Researcher: The target is a cupin domain-containing protein from Pseudomonadota, possibly just one domain of it: MFGAGAVMAADVPADSQLVQRSADLPAVAGSAEVFTGKVQVQNLSDPLPGMPVTSAYVIFEPGARSFWHTHPVGQTLIIVEGEGRSGVYGEKVSVLRKGDVVVCPKGVKHFHGAAPDQRMVQMTITAFDEQGSNVEWMEEVTDEQYLNTEE

The starting binder is a nanobody of 126 residues: EVQLVESGGGLVQPGGSLRLSCAASGRPLSQYLMAWFRQAPGQEREFVAGISRTGGYILYADSVRGRFTNSRDNSKNTLYLQMNSLRAEDTAVYYCAAGYNNDLYNNKEAKFYDYWGQGTLVTVSS

Folding the sequences together gives this model.
Amino acid sequence: MFGAGAVMAADVPADSQLVQRSADLPAVAGSAEVFTGKVQVQNLSDPLPGMPVTSAYVIFEPGARSFWHTHPVGQTLIIVEGEGRSGVYGEKVSVLRKGDVVVCPKGVKHFHGAAPDQRMVQMTITAFDEQGSNVEWMEEVTDEQYLNTEE
Amino acid sequence: EVQLVESGGGLVQPGGSLRLSCAASGRPLSQYLMAWFRQAPGQEREFVAGISRTGGYILYADSVRGRFTNSRDNSKNTLYLQMNSLRAEDTAVYYCAAGYNNDLYNNKEAKFYDYWGQGTLVTVSS
């Protein structure tokens, strides 16, 4: 709707594509308020109207992991490098390897991170709700919870 | 490091308009999620508007939706806030802020922004 919804999306052309070079996508330290251990986050894609989705690489050093959290819409994780962990509250933790995909539905309390002895890189794909929220952070994952794997 | 400088504040009558600018230097603004916050005397800073790195996603506080327009021009390294239909309750110091960490997407909390301008005063009075 011209005029009423004409908030500028000036950097993404309406009739072409935006190429973002990897050298222009910095990786920065993840907050200790929501990660245990050393984590870096590299934001990749930005949301568009009608596609309220962002993506990032999250780089976990050995033993590093997120706090418990939920997503108001959902999240997909793809393991790009190394060995990971992903767990639902109250269940045994899944061991993940390169190429594995985790699909976490709306409202499921989960965490993800690296193996205790191996670095892990994951790509996240996360959607926002209408209020602009894509995550609700909760408490830290204990060592006992983190190590309680299927294997 | 990015430095942020706001300008465009001033005295305006109710129903009037102002356009705020936030000029960035040191780092490209295109690397950051950007927001406007405001702080009235005796109040905590409150979220006004946020905008994604490319401008494709824009959020407004309920109190300003329909009256304010948040935009960015990454080629000029500048963030803008067009404020229309101003009211007395819009009187505040306005701050622009830049953040890296988009995984949190709770864009409305000041603690998620790493860099801040010094602020520009907007006064709406008859």
């Amino acid at each position: 709707m011209f005029g009423a919804g004409a908030v500028m999306a000036a950097d993404v052309p309406a009739d072409s594509q935006l190429v973002q070079r990897s050298a222009d996508l910095p990786a920065v330290a993840g907050s200790a308020e929501v990660f245990t251990g050393k984590v870096q986050v590299q934001n990749l894609s930005d949301p568009l109207p009608g596609m309220p989705v962002t993506s990032a690489y999250v780089i976990f050093e050995p033993g590093a992991r997120s706090f418990w959290h939920t997503h108001p819409v959902g999240q997909t994780l793809i393991i790009v490098e190394g060995e990971g962990r992903s767990g639902v509250y109250g269940e045994k933790v899944s061991v993940l390897r390169k190429g594995d995909v985790v699909v976490c539905p709306k409202g499921v309390k989960h965490f993800h991170g690296a193996a205790p002895d191996q670095r892990m890189v994951q790509m996240t794909i996360t959607a926002f709700d209408e209020q602009g929220s894509n995550v609700e952070w909760m408490e830290e994952v204990t060592d006992e919870q983190y190590l309680n794997t299927e294997e | 490091e990015v430095q942020l400088v706001e300008s465009g504040g001033g005295l305006v009558q109710p129903g009037g308009s102002l356009r705020l600018s936030c000029a960035a230097s040191g780092r490209p603004l295109s690397q950051y999620l950007m927001a406007w916050f405001r702080q009235a005397p005796g109040q905590e800073r409150e979220f006004v508007a946020g905008i994604s790195r490319t401008g494709g996603y824009i959020l407004y506080a309920d109190s300003v939706r329909g009256r304010f327009t948040n935009s960015r021009d990454n080629s000029k390294n500048t963030l803008y806030l067009q404020m229309n239909s101003l009211r007395a309750e819009d009187t505040a110091v306005y701050y622009c802020a830049a953040g890296y960490n988009n995984d949190l997407y709770n864009n409305k909390e000041a603690k998620f922004y790493d860099y801040w301008g010094q602020g520009t005063l907007v006064t709406v009075s008859s």

Where does it sit?

Modeller: Its CDR2 lies against the target's Asp46, Pro47, Pro52 and Phe128, while CDR3 reaches the target's Pro26, Val28, Asn43 and Trp137. Numbering runs sequentially along each chain, without an antibody scheme. Every structure and binding effect discussed here is a computational prediction, not a measurement.

Researcher: What does Asn107Val do in the binder's CDR3?

Modeller: Predicted affinity rises sharply. Asn107 has no steady contact, whereas valine packs against the target's Gly132 and forms a backbone-to-backbone hydrogen bond with it. Since any such bond uses the main chain, valine probably helps by seating the loop against a glycine that leaves room for close approach. This design becomes the baseline.

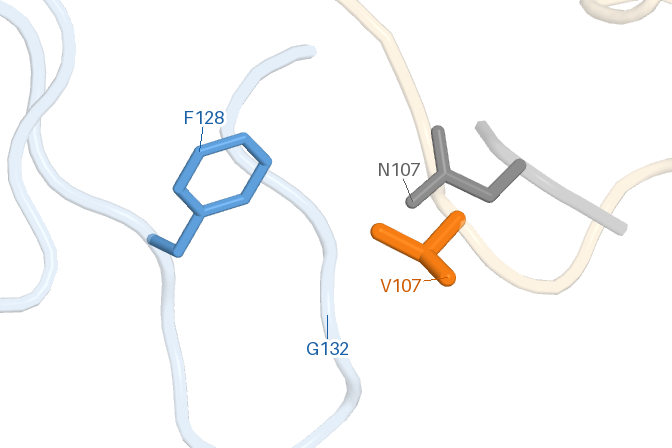
Asn107Val near the target's Phe128 and Gly132, with the old side chain in gray, the new one in orange and target residues in blue. These views use one predicted model apiece and draw its polar contacts as dashes; the discussion ignores those that don't recur across predictions.

Researcher: And Tyr105Ala, in the same loop?

Modeller: It is predicted to be neutral, so the baseline stays. The tyrosine's packing on the target's Phe128 goes, but alanine keeps the backbone hydrogen bonds to the target's Asn134. The binder's Val107 now touches Phe128, which may compensate for the missing ring.

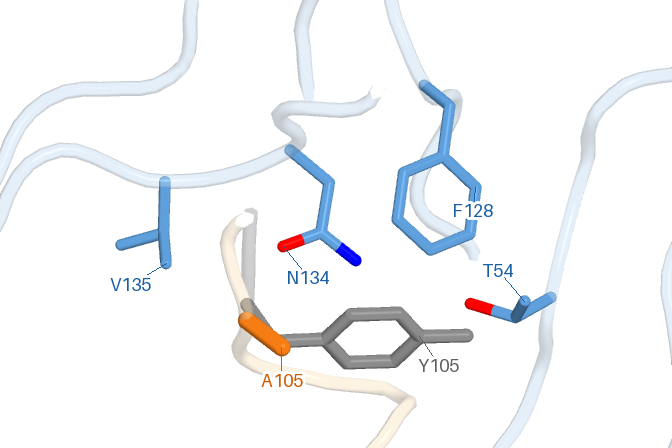
Tyr105Ala with the target's Thr54, Phe128, Asn134 and Val135.

Researcher: How does Gly56Met fare in CDR2?

Modeller: It underperforms in silico and is dropped. Glycine only grazes the target's Pro47 to Pro49, and methionine adds packing on the target's Val12 and Leu48. However, the pose shifts and contacts elsewhere are lost, including binder Leu104 with target Val135. The added bulk seems to cost more than it brings.

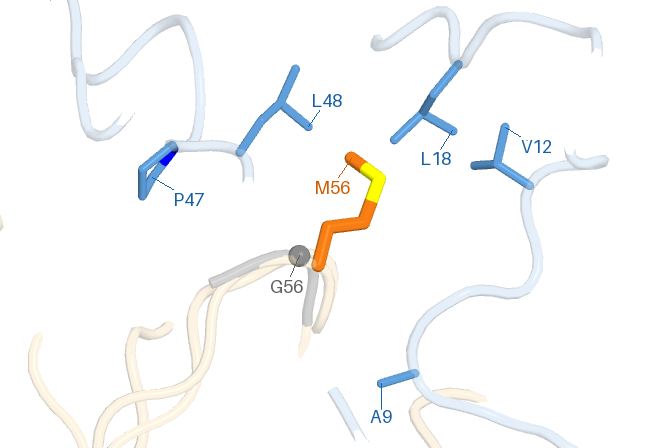
Gly56Met with the target's Val12, Leu18, Pro47 and Leu48.

Researcher: What about Tyr57Phe next door?

Modeller: Predicted affinity is essentially unchanged, and the baseline keeps tyrosine. Phenylalanine still lies against the target's Pro47 and Pro52 and also reaches its Phe128, though the pose moves and some other packing is lost. Aromatic faces suit proline rings, and the hydroxyl appears dispensable.

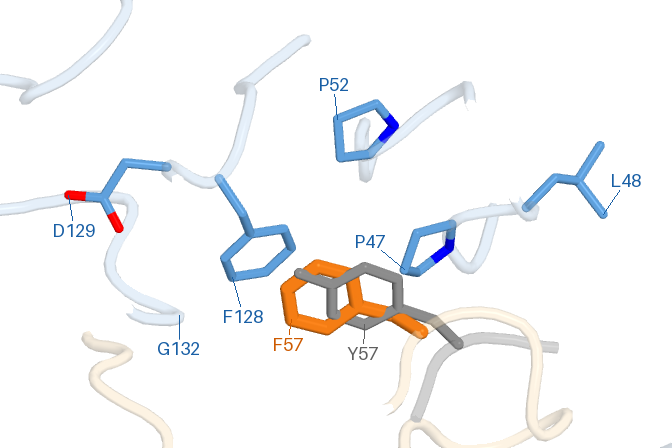
Tyr57Phe with the target's Pro47, Leu48, Pro52 and Phe128.

Researcher: What happens with Leu59Trp + Leu104Gly?

Modeller: The pair is computed to be favorable. In CDR2, Leu59 only skims the target's Glu130 to Gly132, while the larger tryptophan packs on Phe128 and Gly132. In CDR3, glycine gives up leucine's packing on the target's His71, Thr126, Val135 and Trp137. The pose shifts, and the binder's Tyr57 gains the target's Leu48, Pro49 and Phe128. The new ring, a more flexible CDR3 or both could be responsible. Both substitutions enter the baseline.

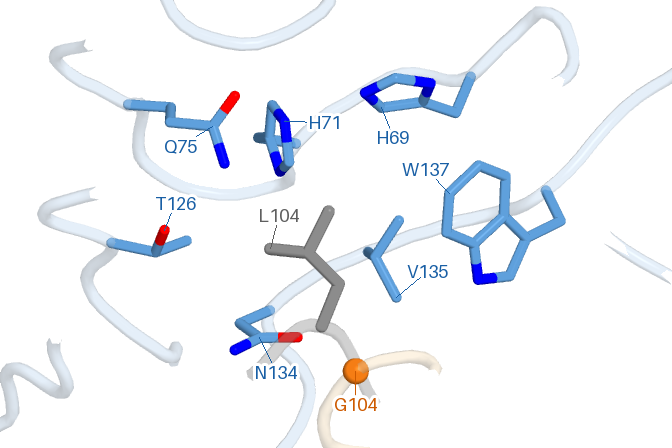
Leu104Gly with the target's His71, Thr126, Val135 and Trp137.

Researcher: Next is Tyr100Val + Tyr105Asn, both in CDR3.

Modeller: That combination is predicted to be deleterious and is not kept. Tyr100 packs on the target's Pro26, Val28 and Asn43 and hydrogen-bonds to the backbone of Pro26 and Asn43. Valine retains only the Val28 packing and its own backbone bond to Asn43. Asn105 keeps the backbone bonds to the target's Asn134 but stops packing on that residue and on the target's Thr54. Since alanine was tolerated at 105 on an earlier baseline, I suspect position 100, but this round cannot separate them.

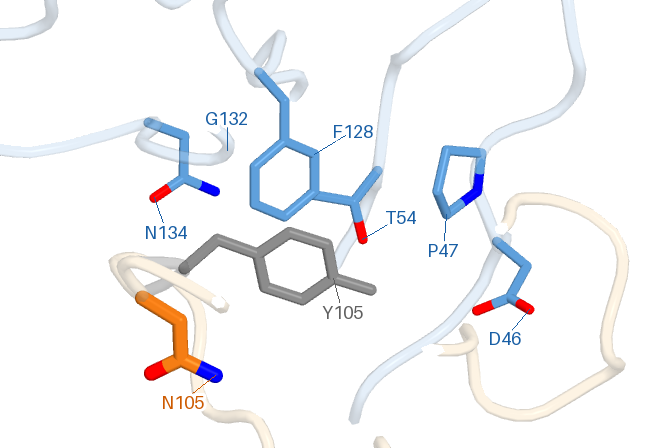
Tyr105Asn with the target's Thr54, Phe128 and Asn134.

Researcher: Does Asn102Gly change anything?

Modeller: It is predicted to be neutral, leaving the baseline as it is. This CDR3 asparagine hydrogen-bonds to the backbone of the target's Ala29 and packs on its Val41. Glycine loses both but bonds through its backbone to the target's Asn43, as the binder's Tyr100 loses its equivalent bond. The loop appears to trade contacts about evenly.

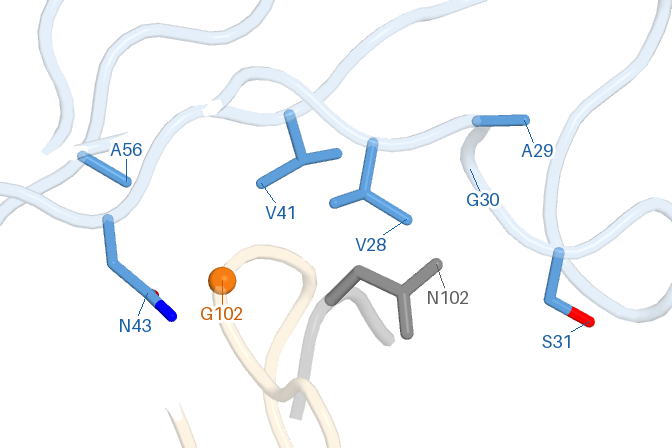
Asn102Gly with the target's Ala29, Val41 and Asn43.

Researcher: What about Gly104Phe + Tyr105Asn?

Modeller: Predicted affinity falls, so neither is adopted. Despite its size, Phe104 only brushes the target's Asn134, Val135 and Trp137. Asn105 again lacks the tyrosine's packing, and this time loses part of the backbone bonding to Asn134. A ring with little to rest on may strain the loop, but asparagine at 105 is shared with the earlier unfavorable pair and could contribute to both results.

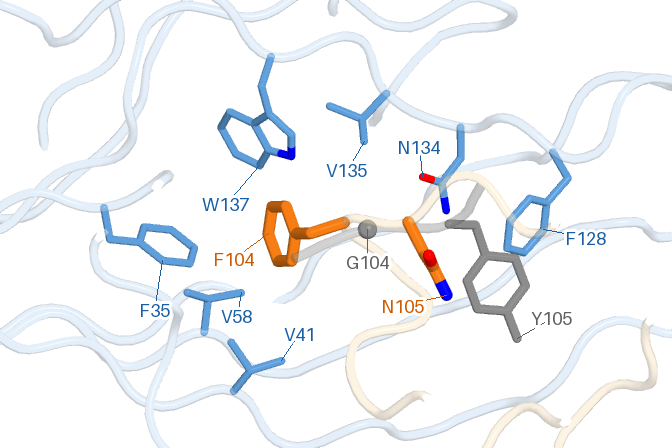
Gly104Phe + Tyr105Asn with the target's Phe128, Asn134, Val135 and Trp137.

Researcher: How does Gln31Val do in CDR1?

Modeller: It performs about the same in silico, and glutamine stays. Both side chains pack on the target's Pro26, suggesting that this contact does not need the amide.

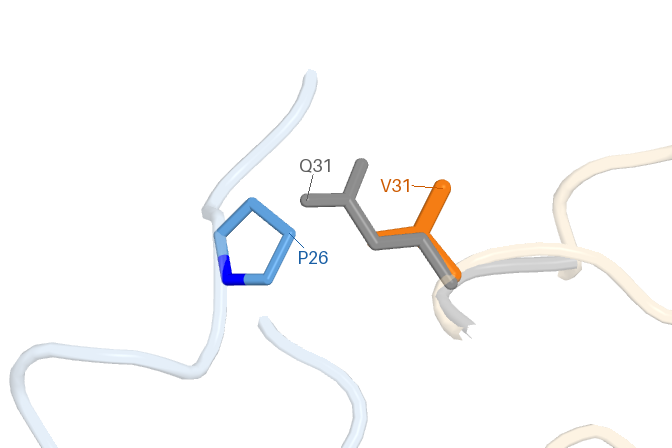
Gln31Val beside the target's Pro26.

Researcher: And Arg53Tyr in CDR2?

Modeller: That substitution is computed to be unfavorable and is discarded. Arginine forms a salt bridge with the target's Asp46 and hydrogen-bonds to the backbone of its Leu44 and Ser45. Tyrosine keeps the main-chain bond to Asp46 and packs on the target's Asn43, but loses those side-chain links, and the pose shifts. The spot seems to suit a positive group that can donate hydrogen bonds in several directions.

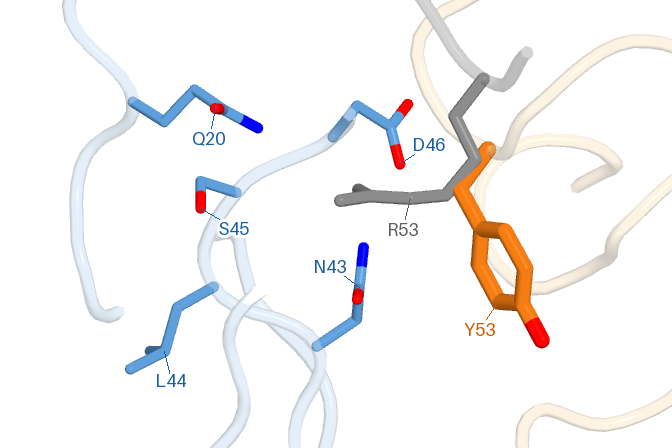
Arg53Tyr with the target's Asn43, Leu44, Ser45 and Asp46.

Researcher: What does Gly55Met do in that loop?

Modeller: Predicted affinity drops steeply, so glycine remains. It makes only glancing contact with the target's Ala9, Ala10 and Asp46, while methionine packs on the target's Leu18 and Leu48. But the pose moves, and the binder's Arg53, Thr54 and Tyr57 lose contacts with the target's Ser45, Asp46 and Phe128, respectively. The turn may need glycine's small size or its unusual backbone angles.

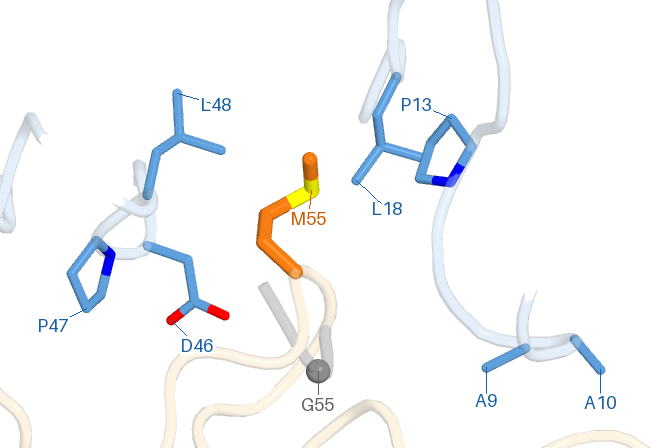
Gly55Met with the target's Ala9, Ala10, Leu18, Asp46 and Leu48.

Researcher: What about Arg53Lys + Tyr57His?

Modeller: The pair underperforms badly in silico and is set aside. Lysine preserves the charge, yet makes neither the salt bridge to the target's Asp46 nor the bonds to the Leu44 and Ser45 backbone. Histidine, smaller and more polar than tyrosine, keeps the target's Pro47 but loses Leu48, Pro49, Pro52 and Phe128. Either loss could matter, and chemical similarity preserves neither set of contacts.

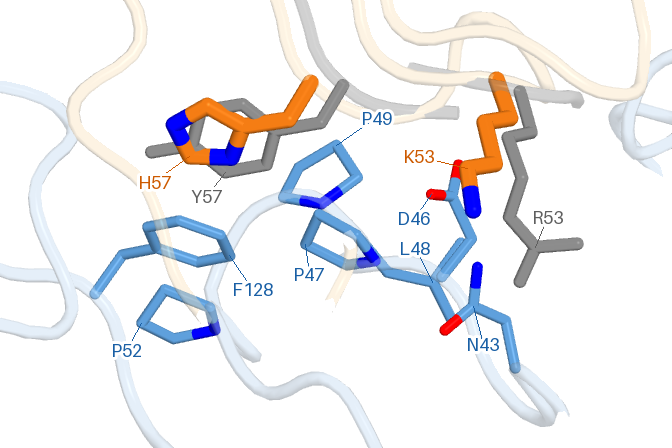
Arg53Lys + Tyr57His with the target's Asp46, Pro47, Leu48, Pro49, Pro52 and Phe128.

Researcher: And Trp59Leu + Tyr100Asp?

Modeller: Together they are predicted to be deleterious, and the baseline holds. Restoring leucine removes the packing on the target's Phe128 and Gly132. Aspartate touches only the target's Val28, losing the tyrosine's packing and hydrogen bonds at Pro26 and Asn43. The pose also shifts, and the binder's Arg53 lets go of the target's Leu44 and Ser45. This fits a role for both rings without showing which matters more.

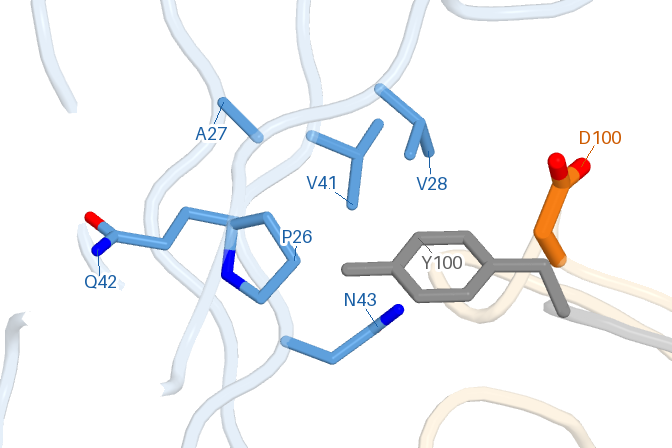
Tyr100Asp with the target's Pro26, Val28 and Asn43.

Researcher: How does Ile51Gly fare, at the start of CDR2?

Modeller: Predicted affinity falls, and isoleucine is retained. It scarcely meets the target's Ala9, and glycine has no steady contact, so direct contacts explain little. The binder's Arg53, Tyr57 and Tyr100 all lose interactions, suggesting that isoleucine supports the loops from within the nanobody.

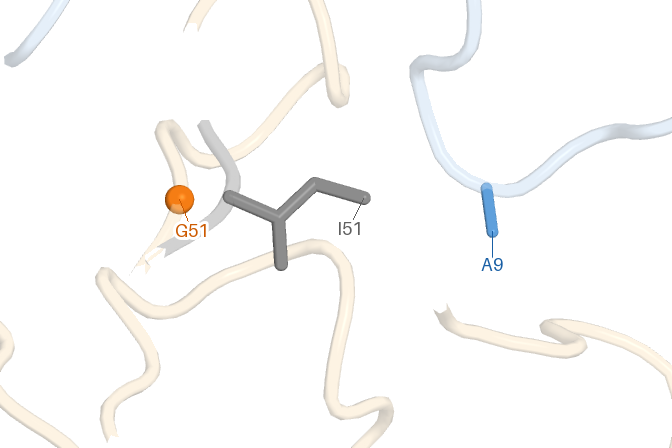
Ile51Gly near the target's Ala9.

Researcher: What comes of Ser52Asp + Tyr57Asn?

Modeller: They are computed to be strongly unfavorable and are not carried forward. Ser52 hydrogen-bonds to the target's Asp46 and packs on its Pro47. Aspartate loses that bond, hardly reaches Pro47 and may be repelled by the like charge. Asn57 merely grazes Pro47 and Leu48, leaving the tyrosine's hydrophobic patch largely uncovered. The pose shifts, and the binder's Arg53 and Thr54 lose their backbone bonds to Asp46. The blame cannot be divided between the substitutions.

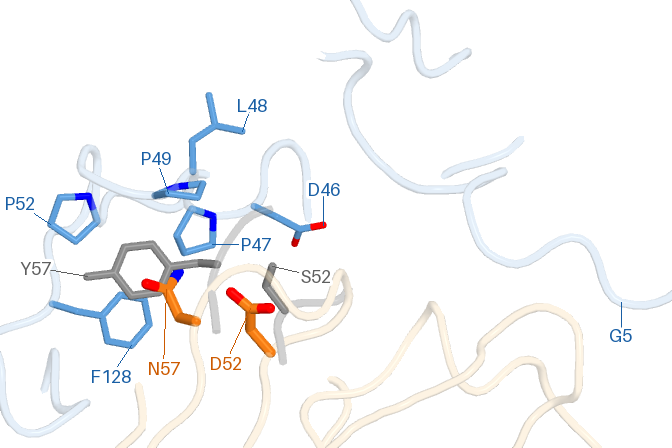
Ser52Asp + Tyr57Asn with the target's Asp46, Pro47, Leu48, Pro52 and Phe128.

Researcher: What does Asn106His do in CDR3?

Modeller: It outperforms the baseline in silico and is kept. Asparagine packs on the target's Ser133, whereas histidine hydrogen-bonds to the backbone of the target's Val135. That bond may secure this stretch of CDR3 enough to outweigh a lost one between binder Asp103 and target Ser31.

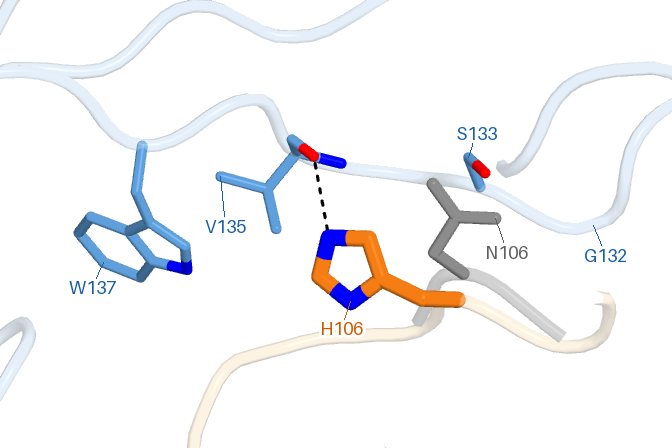
Asn106His with the target's Gly132, Ser133, Val135 and Trp137.

Researcher: Which design is best overall?

Modeller: The one carrying Leu59Trp + Leu104Gly + Asn106His + Asn107Val. Its predicted affinity is far above that of the start, and its interface is modelled with confidence.

Its sequence is: EVQLVESGGGLVQPGGSLRLSCAASGRPLSQYLMAWFRQAPGQEREFVAGISRTGGYIWYADSVRGRFTNSRDNSKNTLYLQMNSLRAEDTAVYYCAAGYNNDGYHVKEAKFYDYWGQGTLVTVSS

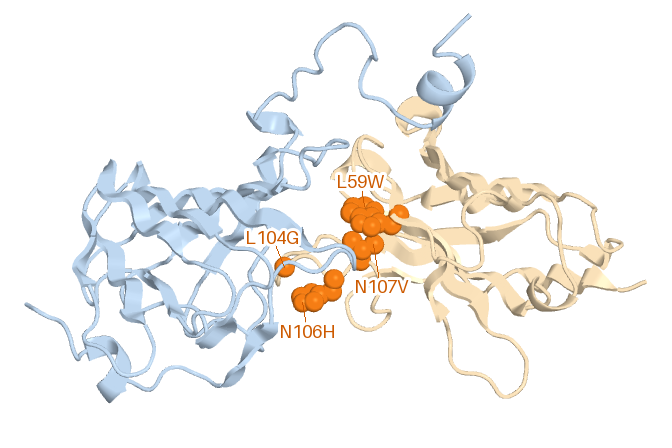
The whole final complex, with the target in pale blue, the binder in pale orange and the side chains that differ from the start as orange spheres.

Researcher: So what does this target want from a binder?

Modeller: The predictions favor a polar grip on the target's Asp46 from the binder's Ser52, Arg53 and Thr54, with arginine also reaching the neighboring target backbone. Around it they favor large aromatic binder side chains: tyrosine or phenylalanine at 57 over the target's prolines, tryptophan at 59 against its Phe128 and Gly132, and tyrosine at 100 along its Pro26, Val28 and Asn43. The evidence for 59 and 100 comes from paired substitutions, as does that for glycine at 104.

They also favor binder positions 105 to 107 following the target's backbone from Gly132 to Val135, with a hydrogen-bonding histidine at 106 and a compact, nonpolar valine at 107. Binder positions 31 and 102 look more forgiving.

In the binder, they argue against bulk at Gly55 or Gly56 and against stripping the side chain from Ile51 or swapping Arg53 for tyrosine. Less directly, they disfavor an acid facing the target's Asp46, lysine at 53 and smaller polar residues in place of the aromatic rings.